The target is the molybdopterin synthase catalytic subunit from Halalkalibacterium halodurans: MTSKRFAIMEQPIVIQQVIDQVVHPHAGAINTFIGTVRELTKGKRTLYLQYEAYPSMAEKKLAQIGQEIQERWPEARVAITHRIGRLEITDVAVVIAVSTPHRADSYEASRYAIERIKEIVPIWKKEHWEDGEMWVGDQLETTSYPEGAPKMEEEE

The starting design is an 80-residue minibinder: GLLSDEEVKEQLEKLKKIAGKPGKEEEMQEIAKKLAENTPDEDYQGFIYWTIGLIIFAESPEEAKNSLERFVNFVLRQMQ

Predicted starting complex, target first:
């Protein structure tokens, strides 16, 4: 079991441990996102998923998200654990916990974390369907930008 | 010295041309070495070698190309 706030692990996630990492006397709200493996419908049924990552690089990117959140919401505390390896339908793939003094920021920061994971964390998803096909999914998505692909921006 | 952004892109284009082809494993390892030596970040170095290994040992040409595409996109994002 890990006490790291930003962790990649092969074992099942102990959800309460992730939540406990963001408990704080000054926090009046904890928001938790739990991502699970779902079954696709209509013509294809997912048998299981395989998540792959190089753990230390993925953990570094998870920690980067934590840093970004702390810069925007200085009183927020964040913990993120993502499971890798073979996962069955309904298994927990990711747990995000965010605590804040008041509830509104916890929702905003939790949503930010979920979307940033898909943008910058190098975790690959493979799906194995009932008909034997394998689909290699990519968690690195183009995101909330209304124009589609982000520009190489100008953080200059 | 370190590679310029254009030199990194050249290495990625070389990789695109040879990934998934038999007999190109040494050339792919040389590209991985050049890219890994371009950063002092040991986590990133490990990611580079790990991903190149996935491409070399991919079970199908399609899997190799998917792994390659994800790798190339990640490297380009790190350059910004």
């Amino acid at each position: 079991m890990t006490s790291k706030r930003f962790a990649i692990m092969e074992q099942p996630i102990v959800i309460q441990q992730v939540i406990d990492q963001v408990v704080h006397p000054h926090a009046g709200a904890i928001n938790t996102f739990i991502g699970t493996v779902r079954e696709l419908t209509k013509g294809k049924r997912t048998l299981y998923l395989q998540y792959e990552a190089y753990p230390s690089m993925a953990e570094k990117k998870l920690a980067q998200i934590g840093q970004e959140i702390q810069e925007r919401w200085p009183e927020a505390r964040v913990a993120i654990t993502h499971r890798i390896g073979r996962l069955e339908i309904t298994d927990v793939a990711v747990v995000i916990a965010v605590s804040t003094p008041h509830r509104a920021d916890s929702y905003e920061a939790s949503r930010y974390a979920i979307e940033r994971i898909k943008e910058i964390v190098p975790i690959w998803k493979k799906e194995h369907w009932e008909d034997g096909e394998m689909w290699v999914g990519d968690q690195l998505e183009t995101t909330s930008y209304p124009e589609g692909a982000p520009k190489m921006e100008e953080e200059e | 010295g370190l590679l310029s952004d254009e030199e990194v892109k050249e290495q990625l284009e070389k990789l695109k041309k040879i990934a998934g082809k038999p007999g190109k494993e040494e050339e792919m390892q040389e590209i991985a070495k050049k890219l890994a030596e371009n950063t002092p970040d040991e986590d990133y170095q490990g990611f580079i070698y790990w991903t190149i290994g996935l491409i070399i040992f991919a079970e199908s040409p399609e899997e190799a190309k998917n792994s390659l595409e994800r790798f190339v996109n990640f490297v380009l994002r790190q350059m910004q």

The site combines target helix residues, including Ser56, Met57 and Lys60, with strand and loop residues such as Tyr54, Pro122, Trp124 and Trp135. The binder meets it mainly with its third and fourth helices. All structures and binding effects here are computed rather than measured, and may be mistaken. Each variant mutates the binder and is compared with its parent, the best design up to that point.

What does Asp43Leu do in the third helix? It is predicted to be severely damaging. The parent's aspartate forms a hydrogen bond with target Ser56 and a salt bridge with target Lys60. Leucine can supply neither, which may explain the loss, though the variant cannot be placed reliably on the target.

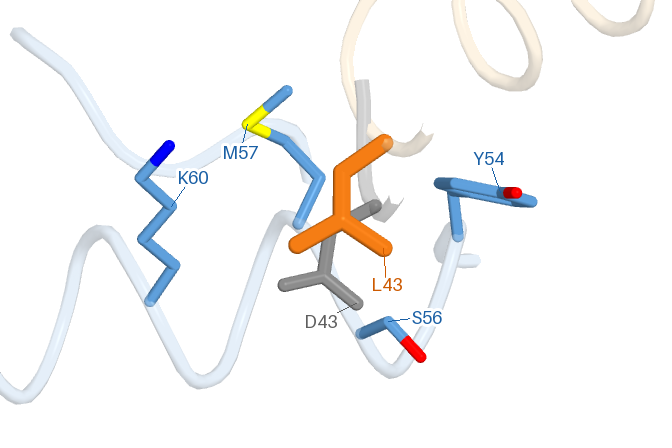
Asp43Leu is shown near target Ser56, Met57 and Lys60, with the old side chain gray, the new one orange and target residues blue. Throughout, dashed lines are the polar contacts of just the one model drawn; the text goes by what most predictions agree on, which may be fewer bonds.

How does Arg70Leu + Phe74Tyr fare in the fourth helix? It is slightly superior by the score and becomes the parent. Binder position 70 gives up a salt bridge to target Asp138 but adds packing against Val136 and Gly137 in the same loop. Binder Tyr74 stays against target Met57 and Pro122 and gains a hydrogen bond to the backbone of target Ile120. Either mutation could account for the small gain.

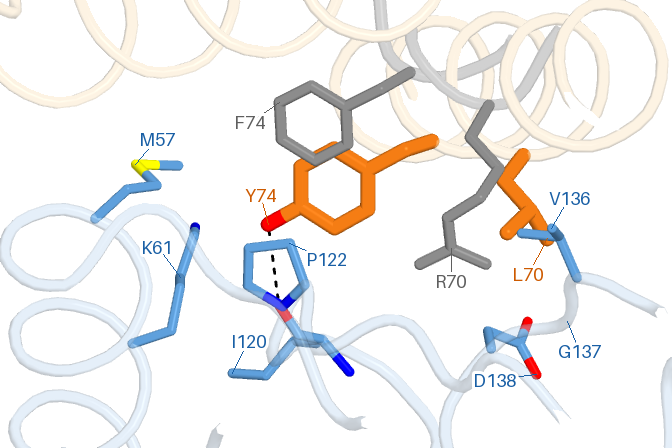
Arg70Leu + Phe74Tyr is shown with target Met57, Ile120, Pro122, Val136, Gly137 and Asp138.

Does Asn66Asp, on the same helix, make a difference? It is predicted to be tolerated, with no real change, so the parent stays. Both side chains rest against target Val136, a contact that seems indifferent to the added charge.

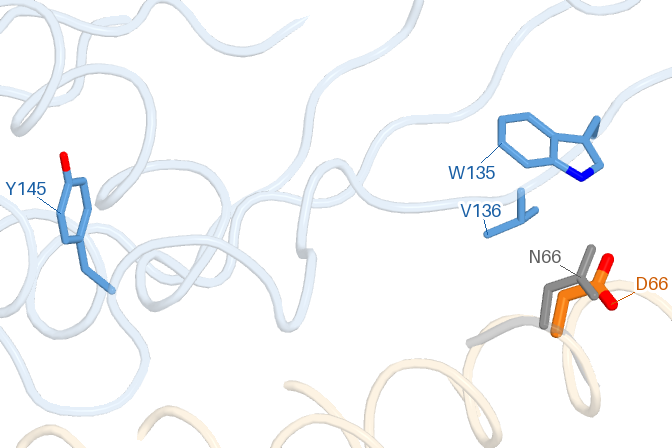
Asn66Asp is shown beside target Trp135, Val136 and Tyr145.

What about Gln29Lys + Phe47Trp, in the second and third helices? The pair underperforms badly in silico. Binder position 29 has no lasting contact with the target in either form. Binder Trp47 keeps target Tyr54 and Met57 but loses Pro122 and Trp124, while the binder shifts and its Asp43 parts from target Ser56.

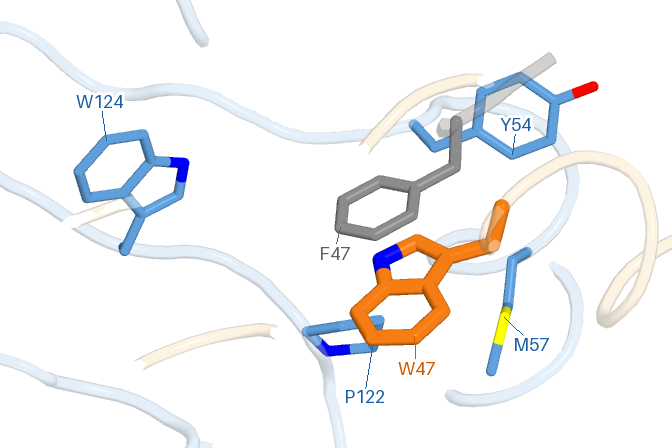
Phe47Trp is shown among target Tyr54, Met57, Pro122 and Trp124.

And Phe47Trp alone? It is about level with the parent by the score and is not kept. The larger ring now reaches the same target residues as phenylalanine. The preceding loss therefore seems to come from Gln29Lys or the combination, although the contacts do not show how.

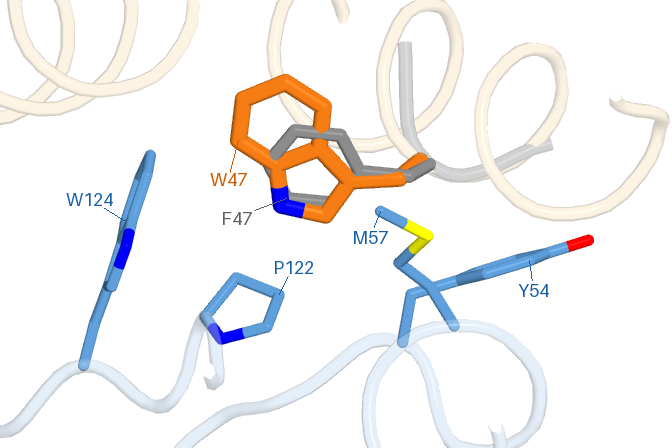
The single mutation Phe47Trp is shown with target Tyr54, Met57, Pro122 and Trp124.

What follows from Tyr44Phe + Phe47Gly in the third helix? Binding is predicted to weaken greatly, and no dependable model of the complex emerges. In the parent, both rings lie against target Met57, and binder Phe47 also covers the neighbouring hydrophobic residues. Glycine removes that ring and tends to destabilize helices, making it the likelier cause, but the two mutations are not separated.

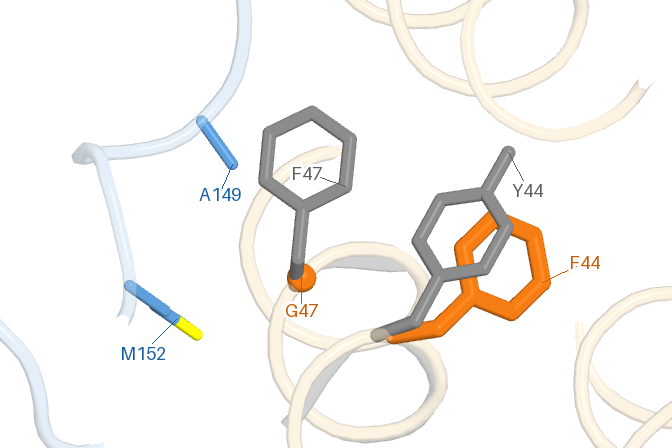
Tyr44Phe + Phe47Gly is shown with the old binder laid onto the new pose, near target Ala149 and Met152.

How does the fourth helix respond to Leu76Met? The variant is inferior by the score. Neither side chain holds a steady contact with the target, so the effect is presumably indirect. Elsewhere, binder Asn66 and Leu70 lose their packing against target Val136, and binder Glu59 and Glu63 come near the likewise negative target Glu133.

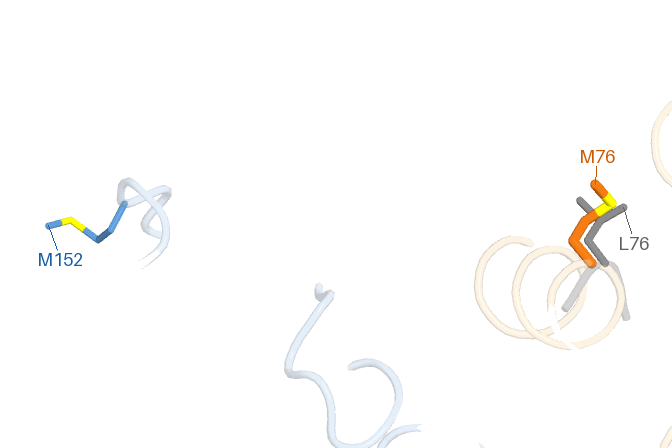
Leu76Met is shown with target Met152.

What happens with Ser67Leu, also in the fourth helix? It is predicted to strengthen binding and is carried forward. Serine only grazes target Trp124 and Val136, whereas leucine settles against target Trp124 and Trp135. A larger nonpolar side chain plausibly fills unused space beside these rings. Binder Thr51 also gains a hydrogen bond to target Trp124.

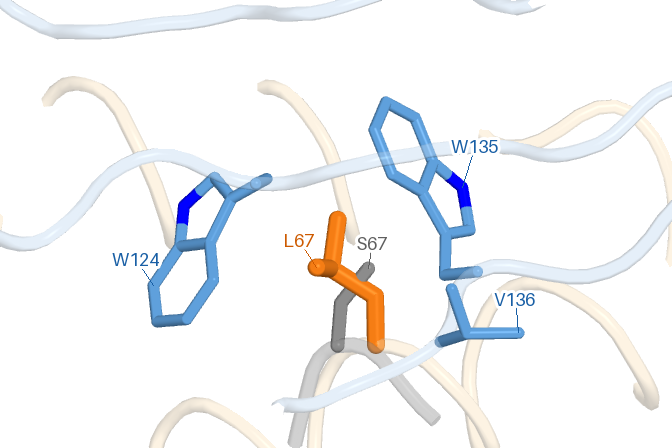
Ser67Leu is shown with target Trp124, Trp135 and Val136.

Where does Trp50Val + Tyr74Phe rank? It falls far below the new parent in silico. From the third helix, binder Trp50 spans target Glu52, Ala53, Tyr54 and Trp124, of which valine reaches only Tyr54. Binder Phe74 lacks the hydroxyl needed to bond to the backbone of target Ile120, and binder Thr51 loses touch with target Trp124. Any of these losses could contribute.

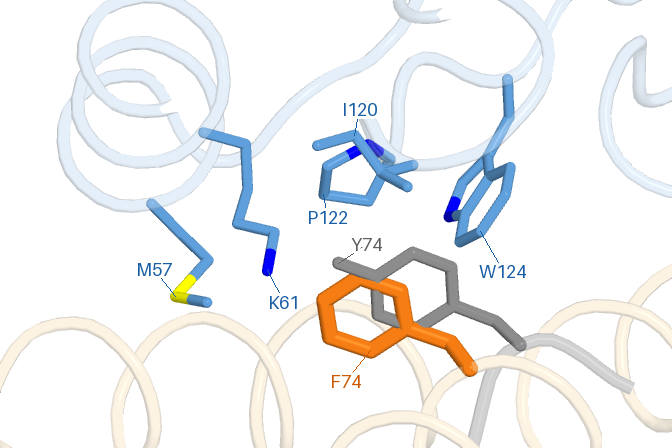
Tyr74Phe is shown with target Met57, Ile120, Pro122 and Trp124.

What if the pair is Glu63Pro + Tyr74Phe instead? This is predicted to be tolerated without benefit, and the parent remains. The bond to target Ile120 disappears again, which points toward Trp50Val as the main trouble in the previous variant. However, binder Pro63, early in the fourth helix, removes both a salt bridge to target Lys126 and a repulsion from target Glu133, so it could be masking a cost of Tyr74Phe.

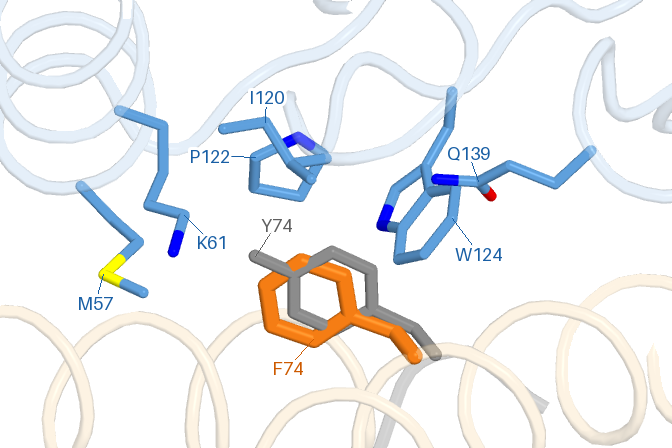
Tyr74Phe is shown with target Met57, Ile120, Pro122 and Gln139.

How does Thr51Met compare in the third helix? It probably underperforms in silico and is set aside. Methionine still lies against target Trp124 but loses threonine's hydrogen bond to it, suggesting that a small polar side chain suits this spot.

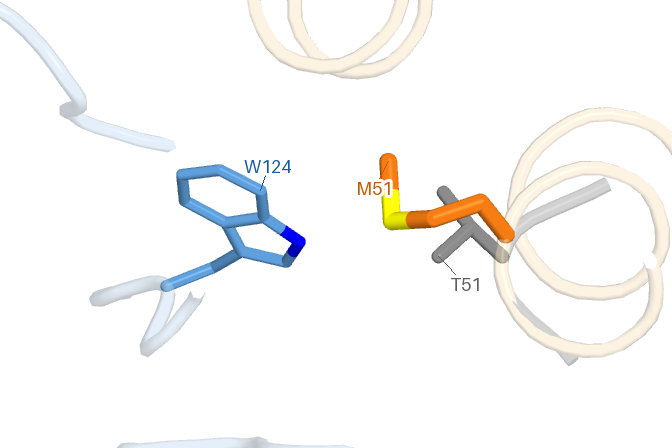
Thr51Met is shown next to target Trp124.

What is the effect of Asp43Ser? It is predicted to weaken binding. Serine preserves the hydrogen bond to target Ser56 but not the salt bridge to target Lys60. Together with the larger loss for leucine, which can make neither, this suggests that both interactions matter.

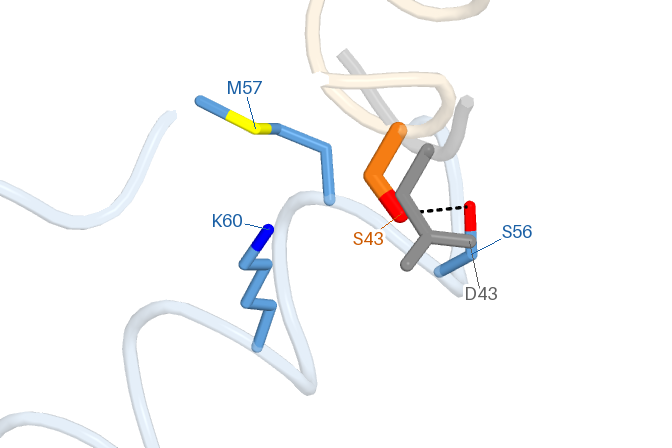
Asp43Ser is shown with target Ser56, Met57 and Lys60.

How does Asn66Asp + Leu70Val turn out? The pair is predicted to be damaging. In this parent, binder Asn66 bonds to the backbone of target Trp135, and binder Leu70 also leans on that tryptophan. Neither replacement keeps its contact with it. Asn66Asp was neutral earlier, but that parent lacked the hydrogen bond, so the loss cannot be assigned to valine alone.

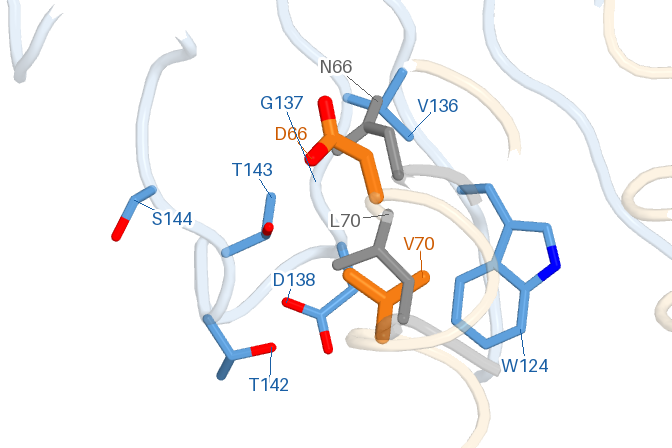
Asn66Asp + Leu70Val is shown with target Trp124, Val136, Gly137, Asp138 and Thr143.

What comes of Tyr44Gln + Tyr74Val? It is inferior to the parent by the score. Binder Gln44 only brushes target Met57, where tyrosine packed, and binder Val74 loses the bond to target Ile120 and most of the contact with target Pro122. The smaller side chains probably leave this hydrophobic surface poorly covered, though their separate costs are unknown.

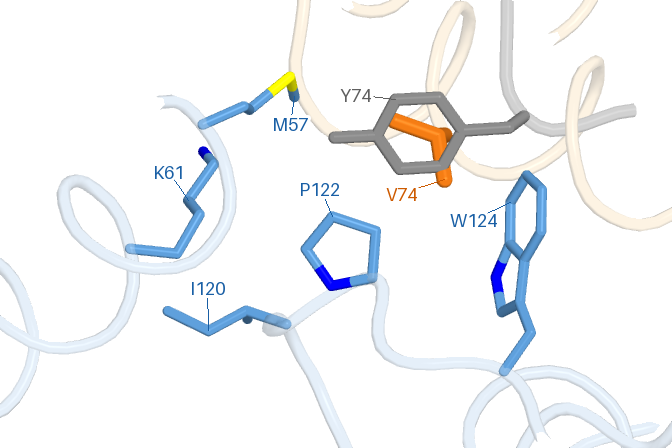
Tyr74Val is shown with target Met57, Ile120, Pro122 and Trp124.

What does Glu63Leu do? It is predicted to be advantageous and gives the new parent. Glutamate makes a salt bridge to target Lys126 and a hydrogen bond to target Trp135, but sits close to target Glu133. Leucine gives up both bonds and simply packs against that glutamate. Relief from charge repulsion may outweigh the lost bonds. Proline also removed the charge, without a net gain, but it made little contact and came with Tyr74Phe.

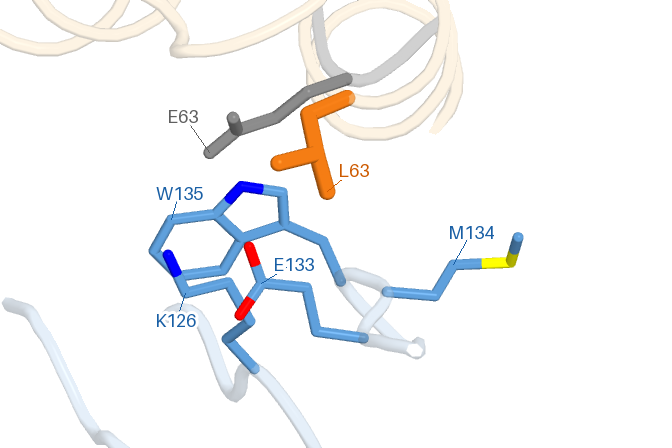
Glu63Leu is shown with target Lys126, Glu133, Met134 and Trp135.

How does Gln11Glu + Trp50Phe fare? It slightly outperforms the parent in silico and is kept. Binder position 11, in the first helix, makes no consistent target contact before or after. Binder Phe50 lets go of target Trp124 but, unlike valine, still covers target Glu52, Ala53 and Tyr54, and binder Leu54 now meets target Glu52. The smaller ring appears sufficient, though neither mutation can be credited alone.

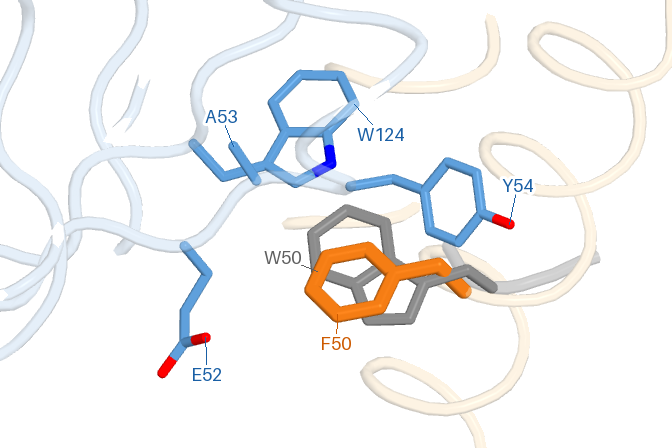
Trp50Phe is shown with target Glu52, Ala53, Tyr54 and Trp124.

The best design overall carries Gln11Glu + Trp50Phe + Glu63Leu + Ser67Leu + Arg70Leu + Phe74Tyr. It is far superior to the start by the score, and its interface is modelled with confidence.

Its sequence is: GLLSDEEVKEELEKLKKIAGKPGKEEEMQEIAKKLAENTPDEDYQGFIYFTIGLIIFAESPELAKNLLELFVNYVLRQMQ

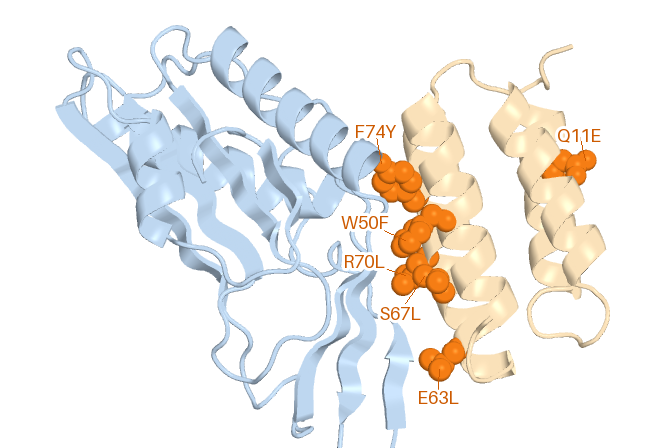
The whole final complex is shown with the target pale blue, the binder pale orange and side chains that differ from the start as orange spheres.

On the binder's third helix, the predictions favor aspartate at 43, pairing with target Ser56 and Lys60, and aromatic rings at 44, 47 and 50 over the surface around target Tyr54 and Met57. Phenylalanine or tryptophan serves at 47 and 50, and threonine is probably preferable to methionine at 51, beside target Trp124.

On the fourth helix, they favor leucine at 67, against target Trp124 and Trp135, and at 63, beside target Glu133, each supported by a single mutation. Binder Leu70, and the bonds from binder Asn66 and Tyr74 to the target's backbone, also belong to the preferred interface, though their support comes from paired mutations. The predictions argue against removing the charge at binder position 43, shrinking the interface rings to small side chains, or keeping an acid at 63. They also call for care away from the interface, where even a mild substitution can carry a cost.